Target, a nucleotide-binding protein from Paracidobacterium acidisoli: MSTETEKGLVIDANILIRAVFGRRVRRILETSDKAVFCCPEFCIEEARKRIPVIAERQSRDRHLSLLALDKVSLLITPVQEDFYQSLYADANARIASRDPDDWPIVATALFLNLAIWTEDLDFFGCGLPTWTTDRVEIYLRD

Starting nanobody (VHH): QVQLQESGGGLVQAGGSLRLSCAASGNIRSLLFVGWYRQAPGKEREFVAAINYLGKEVYADSVKGRFTISRDNAKNTVYLQMNSLKPEDTAVYYCASNSANYWGQGTQVTVSS

The predicted pose of the binder on its target:
Amino acid sequence: MSTETEKGLVIDANILIRAVFGRRVRRILETSDKAVFCCPEFCIEEARKRIPVIAERQSRDRHLSLLALDKVSLLITPVQEDFYQSLYADANARIASRDPDDWPIVATALFLNLAIWTEDLDFFGCGLPTWTTDRVEIYLRD
Amino acid sequence: QVQLQESGGGLVQAGGSLRLSCAASGNIRSLLFVGWYRQAPGKEREFVAAINYLGKEVYADSVKGRFTISRDNAKNTVYLQMNSLKPEDTAVYYCASNSANYWGQGTQVTVSS
């Protein structure tokens, strides 16, 4: 394996959902050729469960929205729990007082030594670099 | 597109050692991690160990202390050193990368009593 790699970000399920229904996140994912985007594998399942409900509330076609998720998911590297589960104690210590269900995103970022892309304020201060959508292009640029 | 090829399996007595290799080719700059899985007949595929692009190692509890994962960047190869082998370690061993969809044919490890 190379010691040189592209820039990388771990994303949460909300970023996936934003990519399906909005243009900005989707454009960033589609045009950032030199970056790698990862998530815990369950985040794709969570997005798949939530998207039909969100599409219905927004009067959008559920089938087309799930097809959009399939396309977005081709740009994302899912990470199985096997790879990050041994980092639970460290990840939990960083995030559990705010939201204990967020440990897989923190653990994935710890396993890969990557920054987190999220809109969730609970990740700020967990000890890993964290980017919101309005700032993430600064990181991706250089 | 990364291609992975496993090798190094064989027959060994309990207590013995083997080293498996996972050679990578193609777009290796996109590799974030390489993992080893194994599958014994009639059982589900089981995670063994993984190493990320910076050398961070993770292990299943069943192999901690006996198996060591490592990499040689010059050869684009990941190794699984298996020591103190037990009959329970008998399986086909597979390597996988960022994409779980690119499983090789595997390499057979058989540990005799």

The site is a largely hydrophobic patch around the target's helical Phe83, Phe111 and Leu112, bordered by strand residues Val36, Thr77 and Val79. Numbering is sequential along each chain, with no antibody scheme applied. All structures and binding effects are computed rather than measured.

The starting design is the first reference. Its CDR1 sets Phe33 against target Val79, Phe83 and Phe111, while CDR2 gathers around Phe111. Framework Tyr37 and Phe47 also cover Phe83, and Tyr37 hydrogen-bonds to target Gln80 and Asp82.

G35S/N52Q/L54R ranks far worse than the reference. In CDR2, Asn52 hydrogen-bonds to the backbone of target Phe111, but the longer Gln52 only packs there. Binder Arg54 leaves target Asn113 for the Glu6 backbone, and CDR1 Ser35 meets target Phe83. The pose shifts, breaking the bond from binder Tyr53 to the target's Leu112 backbone. These lost hydrogen bonds may explain the decline.

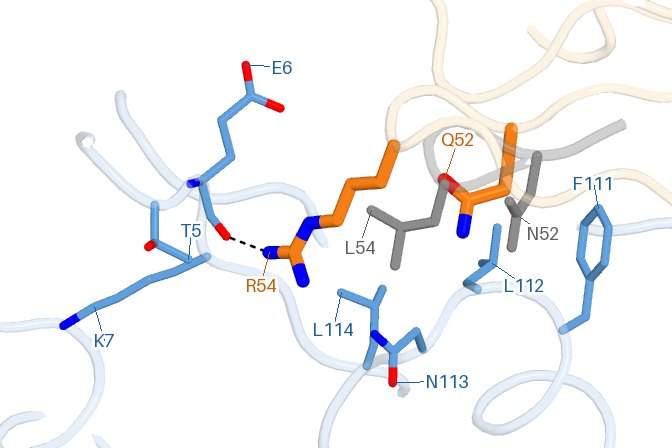
N52Q and L54R near target Glu6, Phe111 and Asn113, with old side chains gray, new ones orange and target residues blue. Here and below, any dashes link polar atoms that lie close in one sampled model; a bond that most other predictions lack is treated as absent in the text.

R29N/L32E/F33M is predicted to impair binding severely. The variant has no reliable pose, so only the old contacts can be read. All lie in CDR1: Arg29 forms a salt bridge with target Glu4, Leu32 rests on target Val36 and Leu112, and Phe33 covers the central patch. A carboxylate in place of Leu32 is plausibly costly in such nonpolar surroundings.

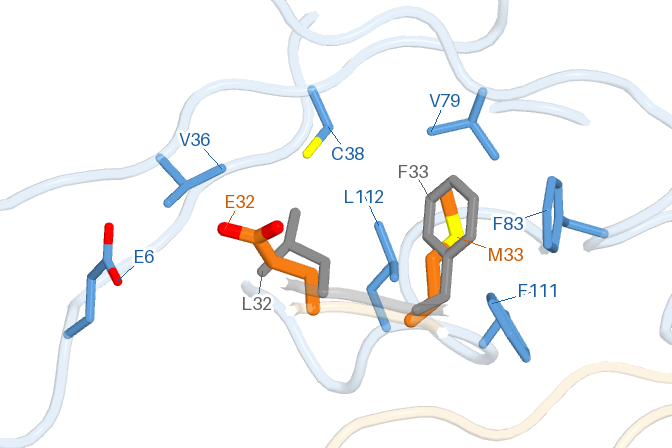
F33M and L32E with target Val36, Phe83, Phe111 and Leu112.

With F33I/V34M/N52V/K56V, the modelled interaction gets much weaker, and no dependable placement emerges. Binder Val52 has no side-chain group to bond with the target's Phe111 backbone, and Val56 lacks the long chain that lysine lays across target Leu87 and Phe111. Neither loss can be separated from the CDR1 changes.

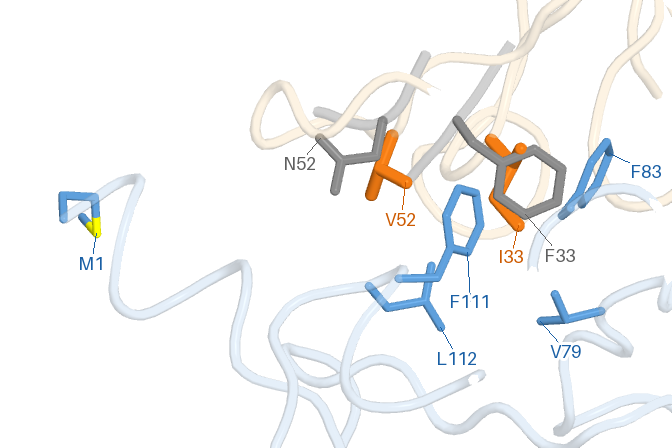
F33I and N52V beside target Val79, Phe83 and Phe111.

R29F ranks about level with the reference and is not kept. The binder exchanges its salt bridge to target Glu4 for ring packing on Thr3, which suggests that this charge pair is replaceable.

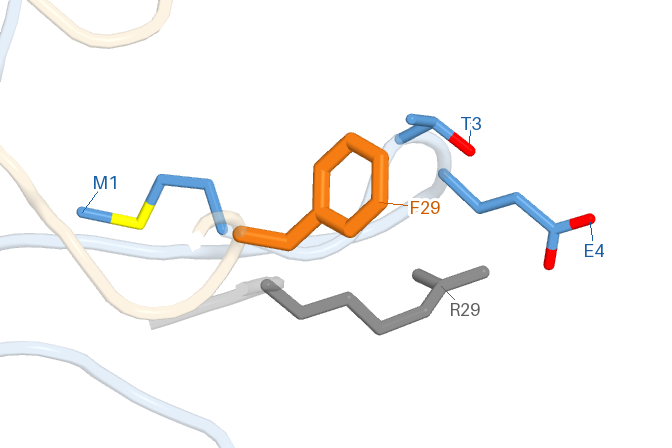
R29F with target Met1, Thr3 and Glu4.

S30R/L32I/N52S/N98A is expected to be a stronger binder and becomes the reference. In a shifted pose, the compact Ser52 keeps the bond to the target's Phe111 backbone and also touches Leu112. Binder Ile32 stays on target Val36, CDR3 Ala98 only grazes Thr77, and Arg30 finds no stable partner. Elsewhere in the binder, Phe33 gains contact with target Leu112, Tyr53 loses its bond to that residue, and Arg29 moves from target Glu4 to Glu6. A closer fit on the patch may be responsible, but no substitution is isolated.

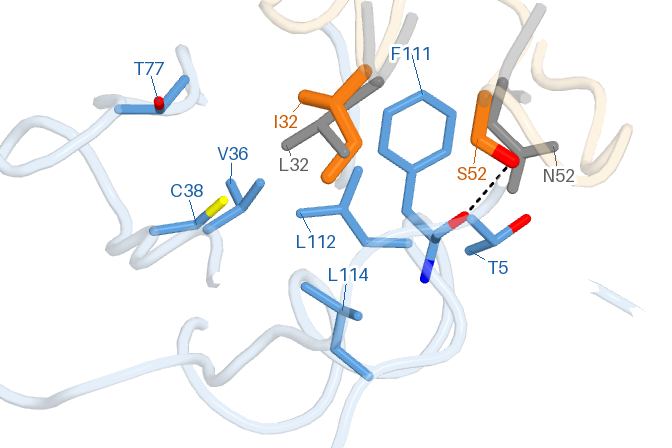
L32I and N52S with target Val36, Phe111 and Leu112.

For R29K/F33K/Y59N, the predicted effect is strongly negative, leaving the pose uncertain. Lys33 would bring a charge to where the binder's ring meets target Phe83, Phe111 and Leu112, a likely penalty. The variant also replaces Arg29, which holds target Glu6 and the Asp33 backbone, and CDR2 Tyr59, which only skims target Ser86.

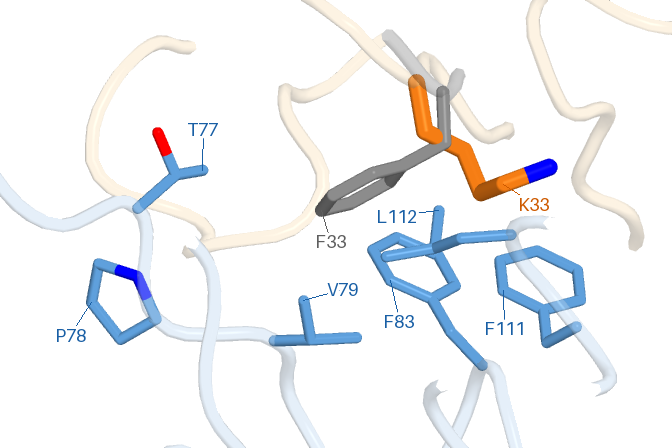
F33K among target Val79, Phe83, Phe111 and Leu112.

S52L alone ranks far worse, and the binder can no longer be placed with confidence. Leucine removes the hydroxyl suited to bonding with the target's Phe111 backbone and adds branched bulk. The position probably needs polarity, small size or both.

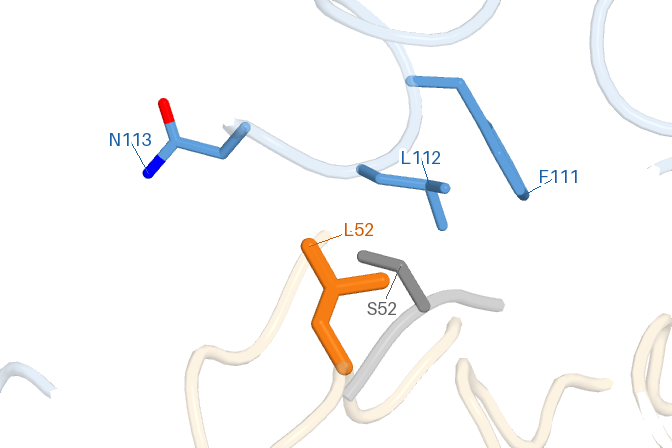
S52L beside target Phe111, Leu112 and Asn113.

L54T leaves predicted binding essentially unchanged, so the reference stands. Both side chains lie against target Asn113, suggesting that this CDR2 position does not need a large hydrophobe.

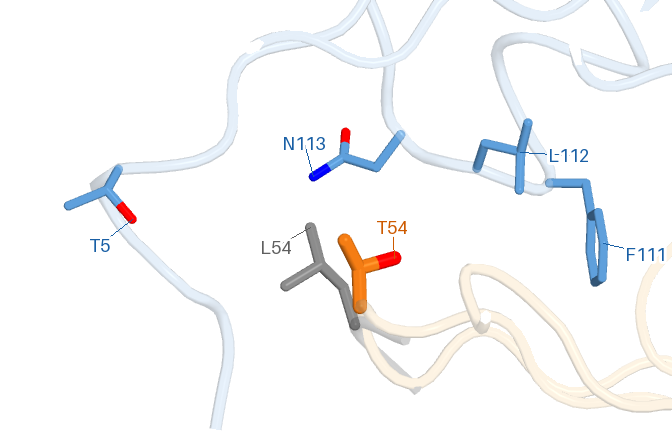
L54T near target Leu112 and Asn113.

R29H/F33H/A50V/Y53W is expected to be a much weaker binder, with no trustworthy pose. His33 offers the hydrophobic patch a more polar ring, and Val50 may crowd the spot where CDR2 Ala50 meets target Phe83 and Phe111. The binder also gives up the arginine paired with target Glu6 and enlarges Tyr53, which hardly reaches the target. The cause remains unresolved.

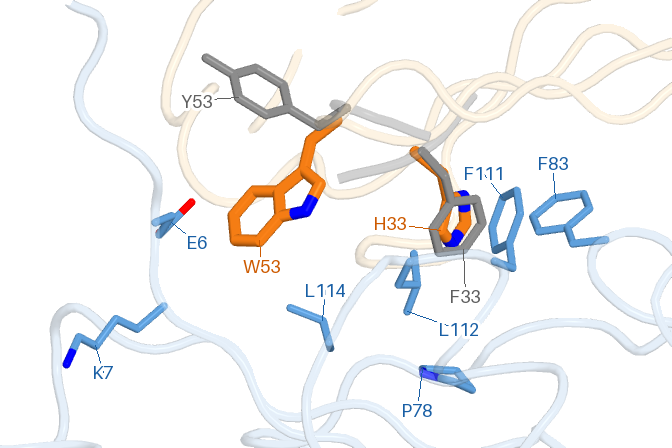
F33H and Y53W with target Glu6, Phe83 and Phe111.

I32F/F33Y/I51V is predicted to impair binding. Binder Phe32 loses isoleucine's contact with target Val36, and Tyr33 keeps the helical patch but lets go of target Thr77 and Val79. In CDR2, position 51 stays marginal and Val58 comes off target Phe83. The larger CDR1 side chains seem to fit the strand side of the site less well.

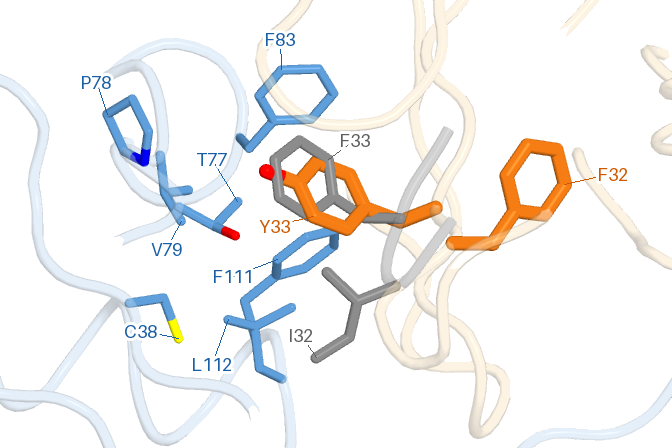
F33Y and I32F with target Thr77, Val79, Phe83 and Phe111.

The modelled interaction gets far weaker with I32R/Y53K/V58A, and the variant finds no convincing pose. Arg32 would put a long, charged chain against target Val36, while Ala58 trims a CDR2 side chain that touches target Phe83, Leu87 and Phe111. Either could undermine the nonpolar packing.

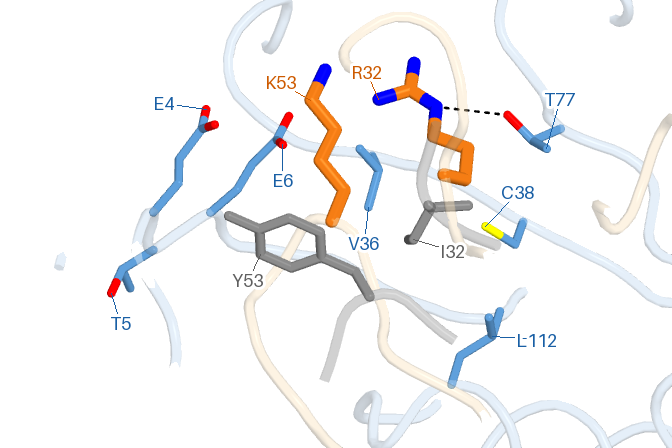
I32R and Y53K near target Glu4, Val36 and Leu112.

I32L/A50M/I51F/L54N ranks far worse, and its placement is undetermined. Leu32 is already accommodated in the starting design, so suspicion falls on CDR2. Met50 may be too long for the space against target Phe83 and Phe111, though binder Phe51 and Asn54 could contribute.

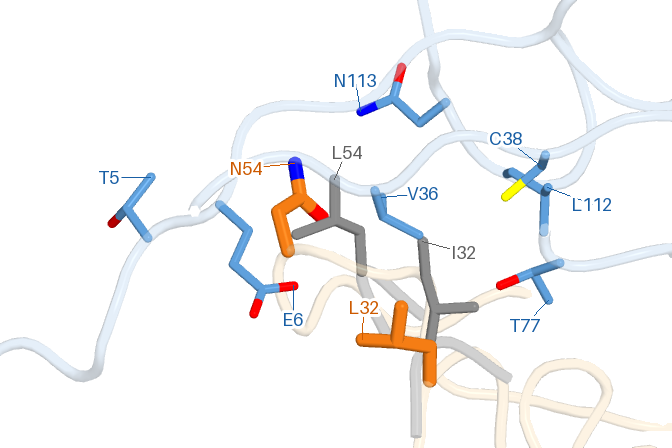
I32L and L54N with target Val36, Leu112 and Asn113.

F33M/A50S/S52G has a large negative predicted effect and yields no reliable complex. All the replaced residues contact target Phe111 in the reference. Gly52 has no side chain to bond to its backbone, Ser50 adds polarity to a nonpolar contact, and Met33 swaps a rigid ring for a flexible chain. Any of these may matter.

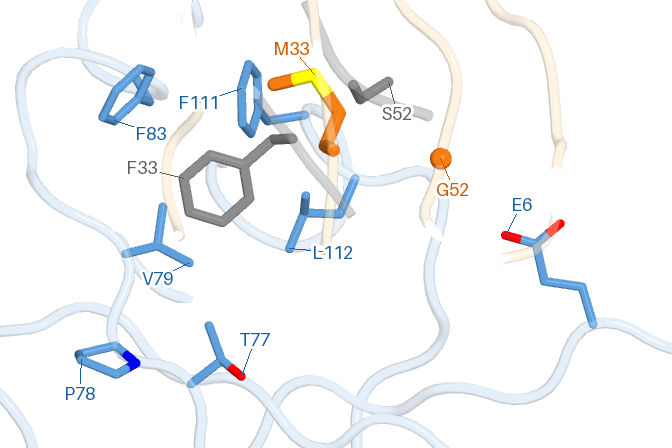
F33M and S52G beside target Phe83, Phe111 and Leu112.

S52F is predicted to impair binding greatly. The new ring packs against target Phe83, Phe111 and Leu112, but the backbone hydrogen bond is gone. The pose shifts, and binder Phe33 loses target Val79, Phe111 and Leu112. New peripheral contacts with target Asp33, Val36 and Cys38 apparently cannot compensate. As with leucine, nonpolar bulk seems ill-suited here.

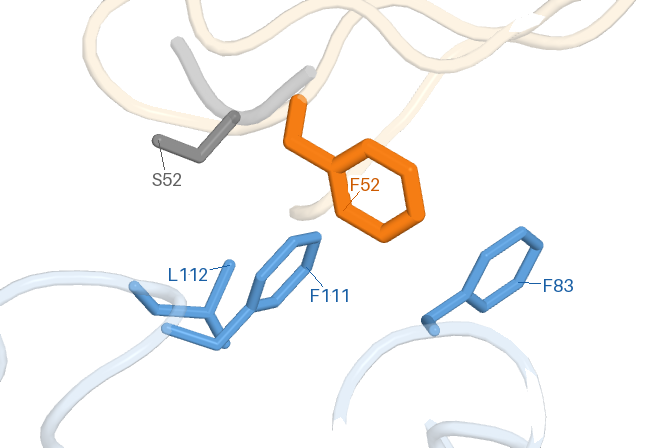
S52F with target Phe83, Phe111 and Leu112.

I28L/R29F/L54A ranks better and is carried forward as the reference. Phe29 trades arginine's polar links to target Glu6 and Asp33 for packing along Lys34, Ala35 and Val36, and binder Ile32 now reaches target Cys38. Binder Leu28 has no lasting contact, and Ala54 only brushes the surface. The added CDR1 packing is a plausible cause, but R29F was neutral in the starting design, so any benefit from it appears to depend on context.

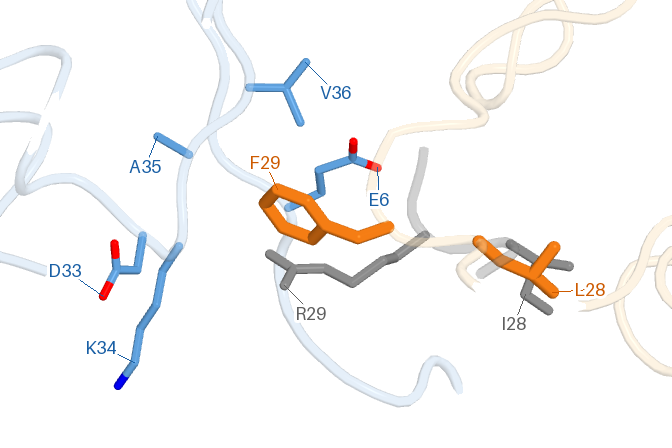
R29F and I28L with target Glu6, Lys34, Ala35 and Val36.

I32N/Y53H/S99I is expected to be a weaker binder. Polar Asn32 loses the hold that isoleucine has on target Val36, Cys38 and Leu112. As the pose moves, binder Phe29 loses its packing too, and Leu31 instead meets target Glu6 and Val36. Binder positions 53 and 99 make little or no contact before or after, which points tentatively to position 32.

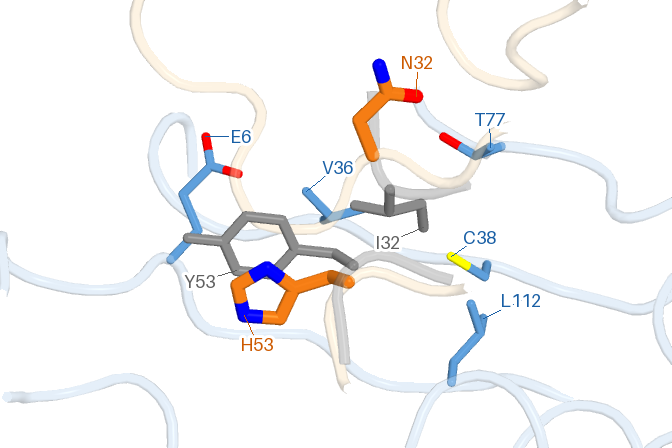
I32N and Y53H near target Val36, Cys38 and Leu112.

F33A is predicted to improve binding and becomes the reference. Alanine still touches target Phe83 and Phe111, and the binder settles differently. In CDR3, Ala98 forms a backbone-to-backbone hydrogen bond with target Gln80 and contacts Phe83, while Ser99 meets target Pro78. In exchange, binder Phe29 leaves target Lys34 and Ala35, and Tyr37 loses its bond to Gln80. Removing the ring seems to let CDR3 approach. Earlier replacements at position 33 were all larger than alanine and came with other substitutions, so they never established a need for phenylalanine.

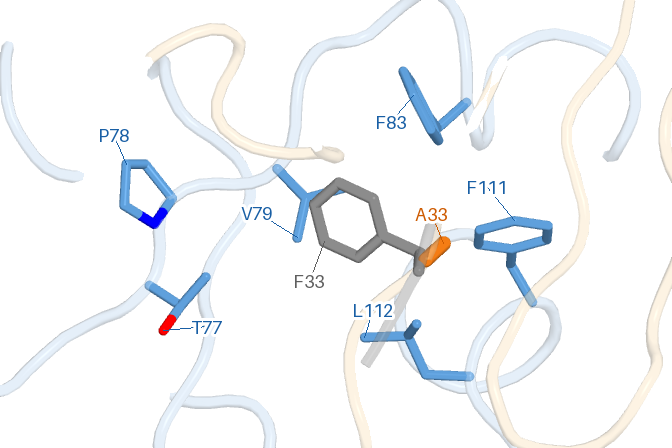
F33A with target Pro78, Val79, Phe83 and Phe111.

A100G has a roughly neutral predicted effect and is not adopted. Without its methyl group, this CDR3 residue nearly loses touch with target Gln80, while binder Arg30 gains a hydrogen bond to the target's Ala35 backbone. The changes may offset each other.

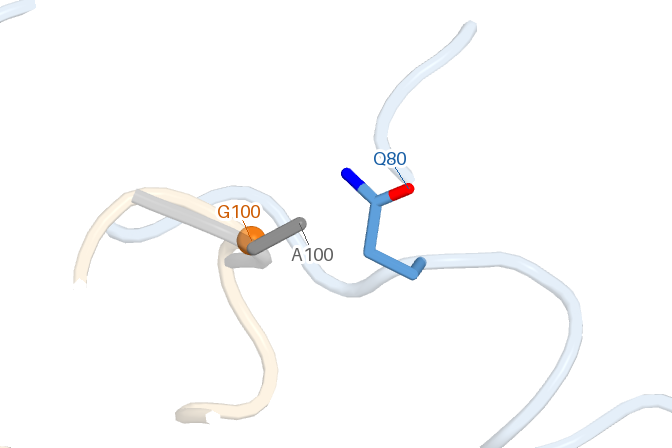
A100G beside target Gln80.

The best design carries I28L/R29F/S30R/L32I/F33A/N52S/L54A/N98A and is expected to be a far stronger binder than the start: QVQLQESGGGLVQAGGSLRLSCAASGNLFRLIAVGWYRQAPGKEREFVAAISYAGKEVYADSVKGRFTISRDNAKNTVYLQMNSLKPEDTAVYYCASASANYWGQGTQVTVSS

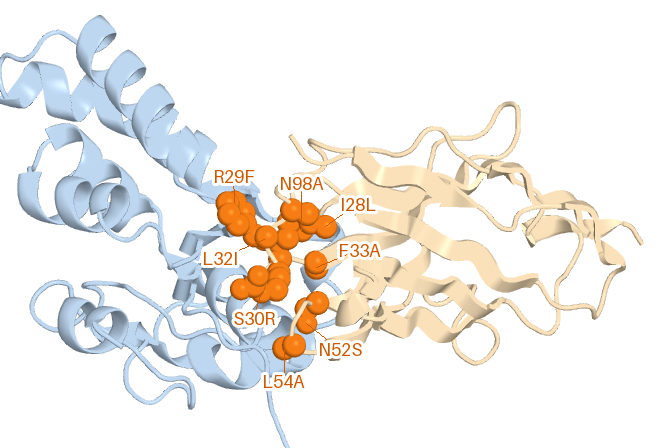
The final complex, with the target pale blue, the binder pale orange and side chains that differ from the start as orange spheres.

The predictions favor a binder that closely surrounds target Phe83 and Phe111. Small Ala33 and Ala50 sit at the center, framework Tyr37 and Phe47 cover target Asp82 and Phe83, and Lys56 and Val58 lie against target Phe111. Binder position 52 does best with a short polar side chain, serine or the original asparagine, that bonds to the Phe111 backbone. On the strand side, the preferred arrangement has aliphatic Ile32 and, in this context, Phe29 on target Val36, with CDR3 near enough to hydrogen-bond to target Gln80. Binder positions 54 and 100 tolerate smaller residues.

The clearest thing to avoid is bulk at position 52. Variants with charged, polar or aromatic residues at 32, charged or polar residues at 33, or larger residues at 50 also rank worse, although that evidence comes only from combined substitutions.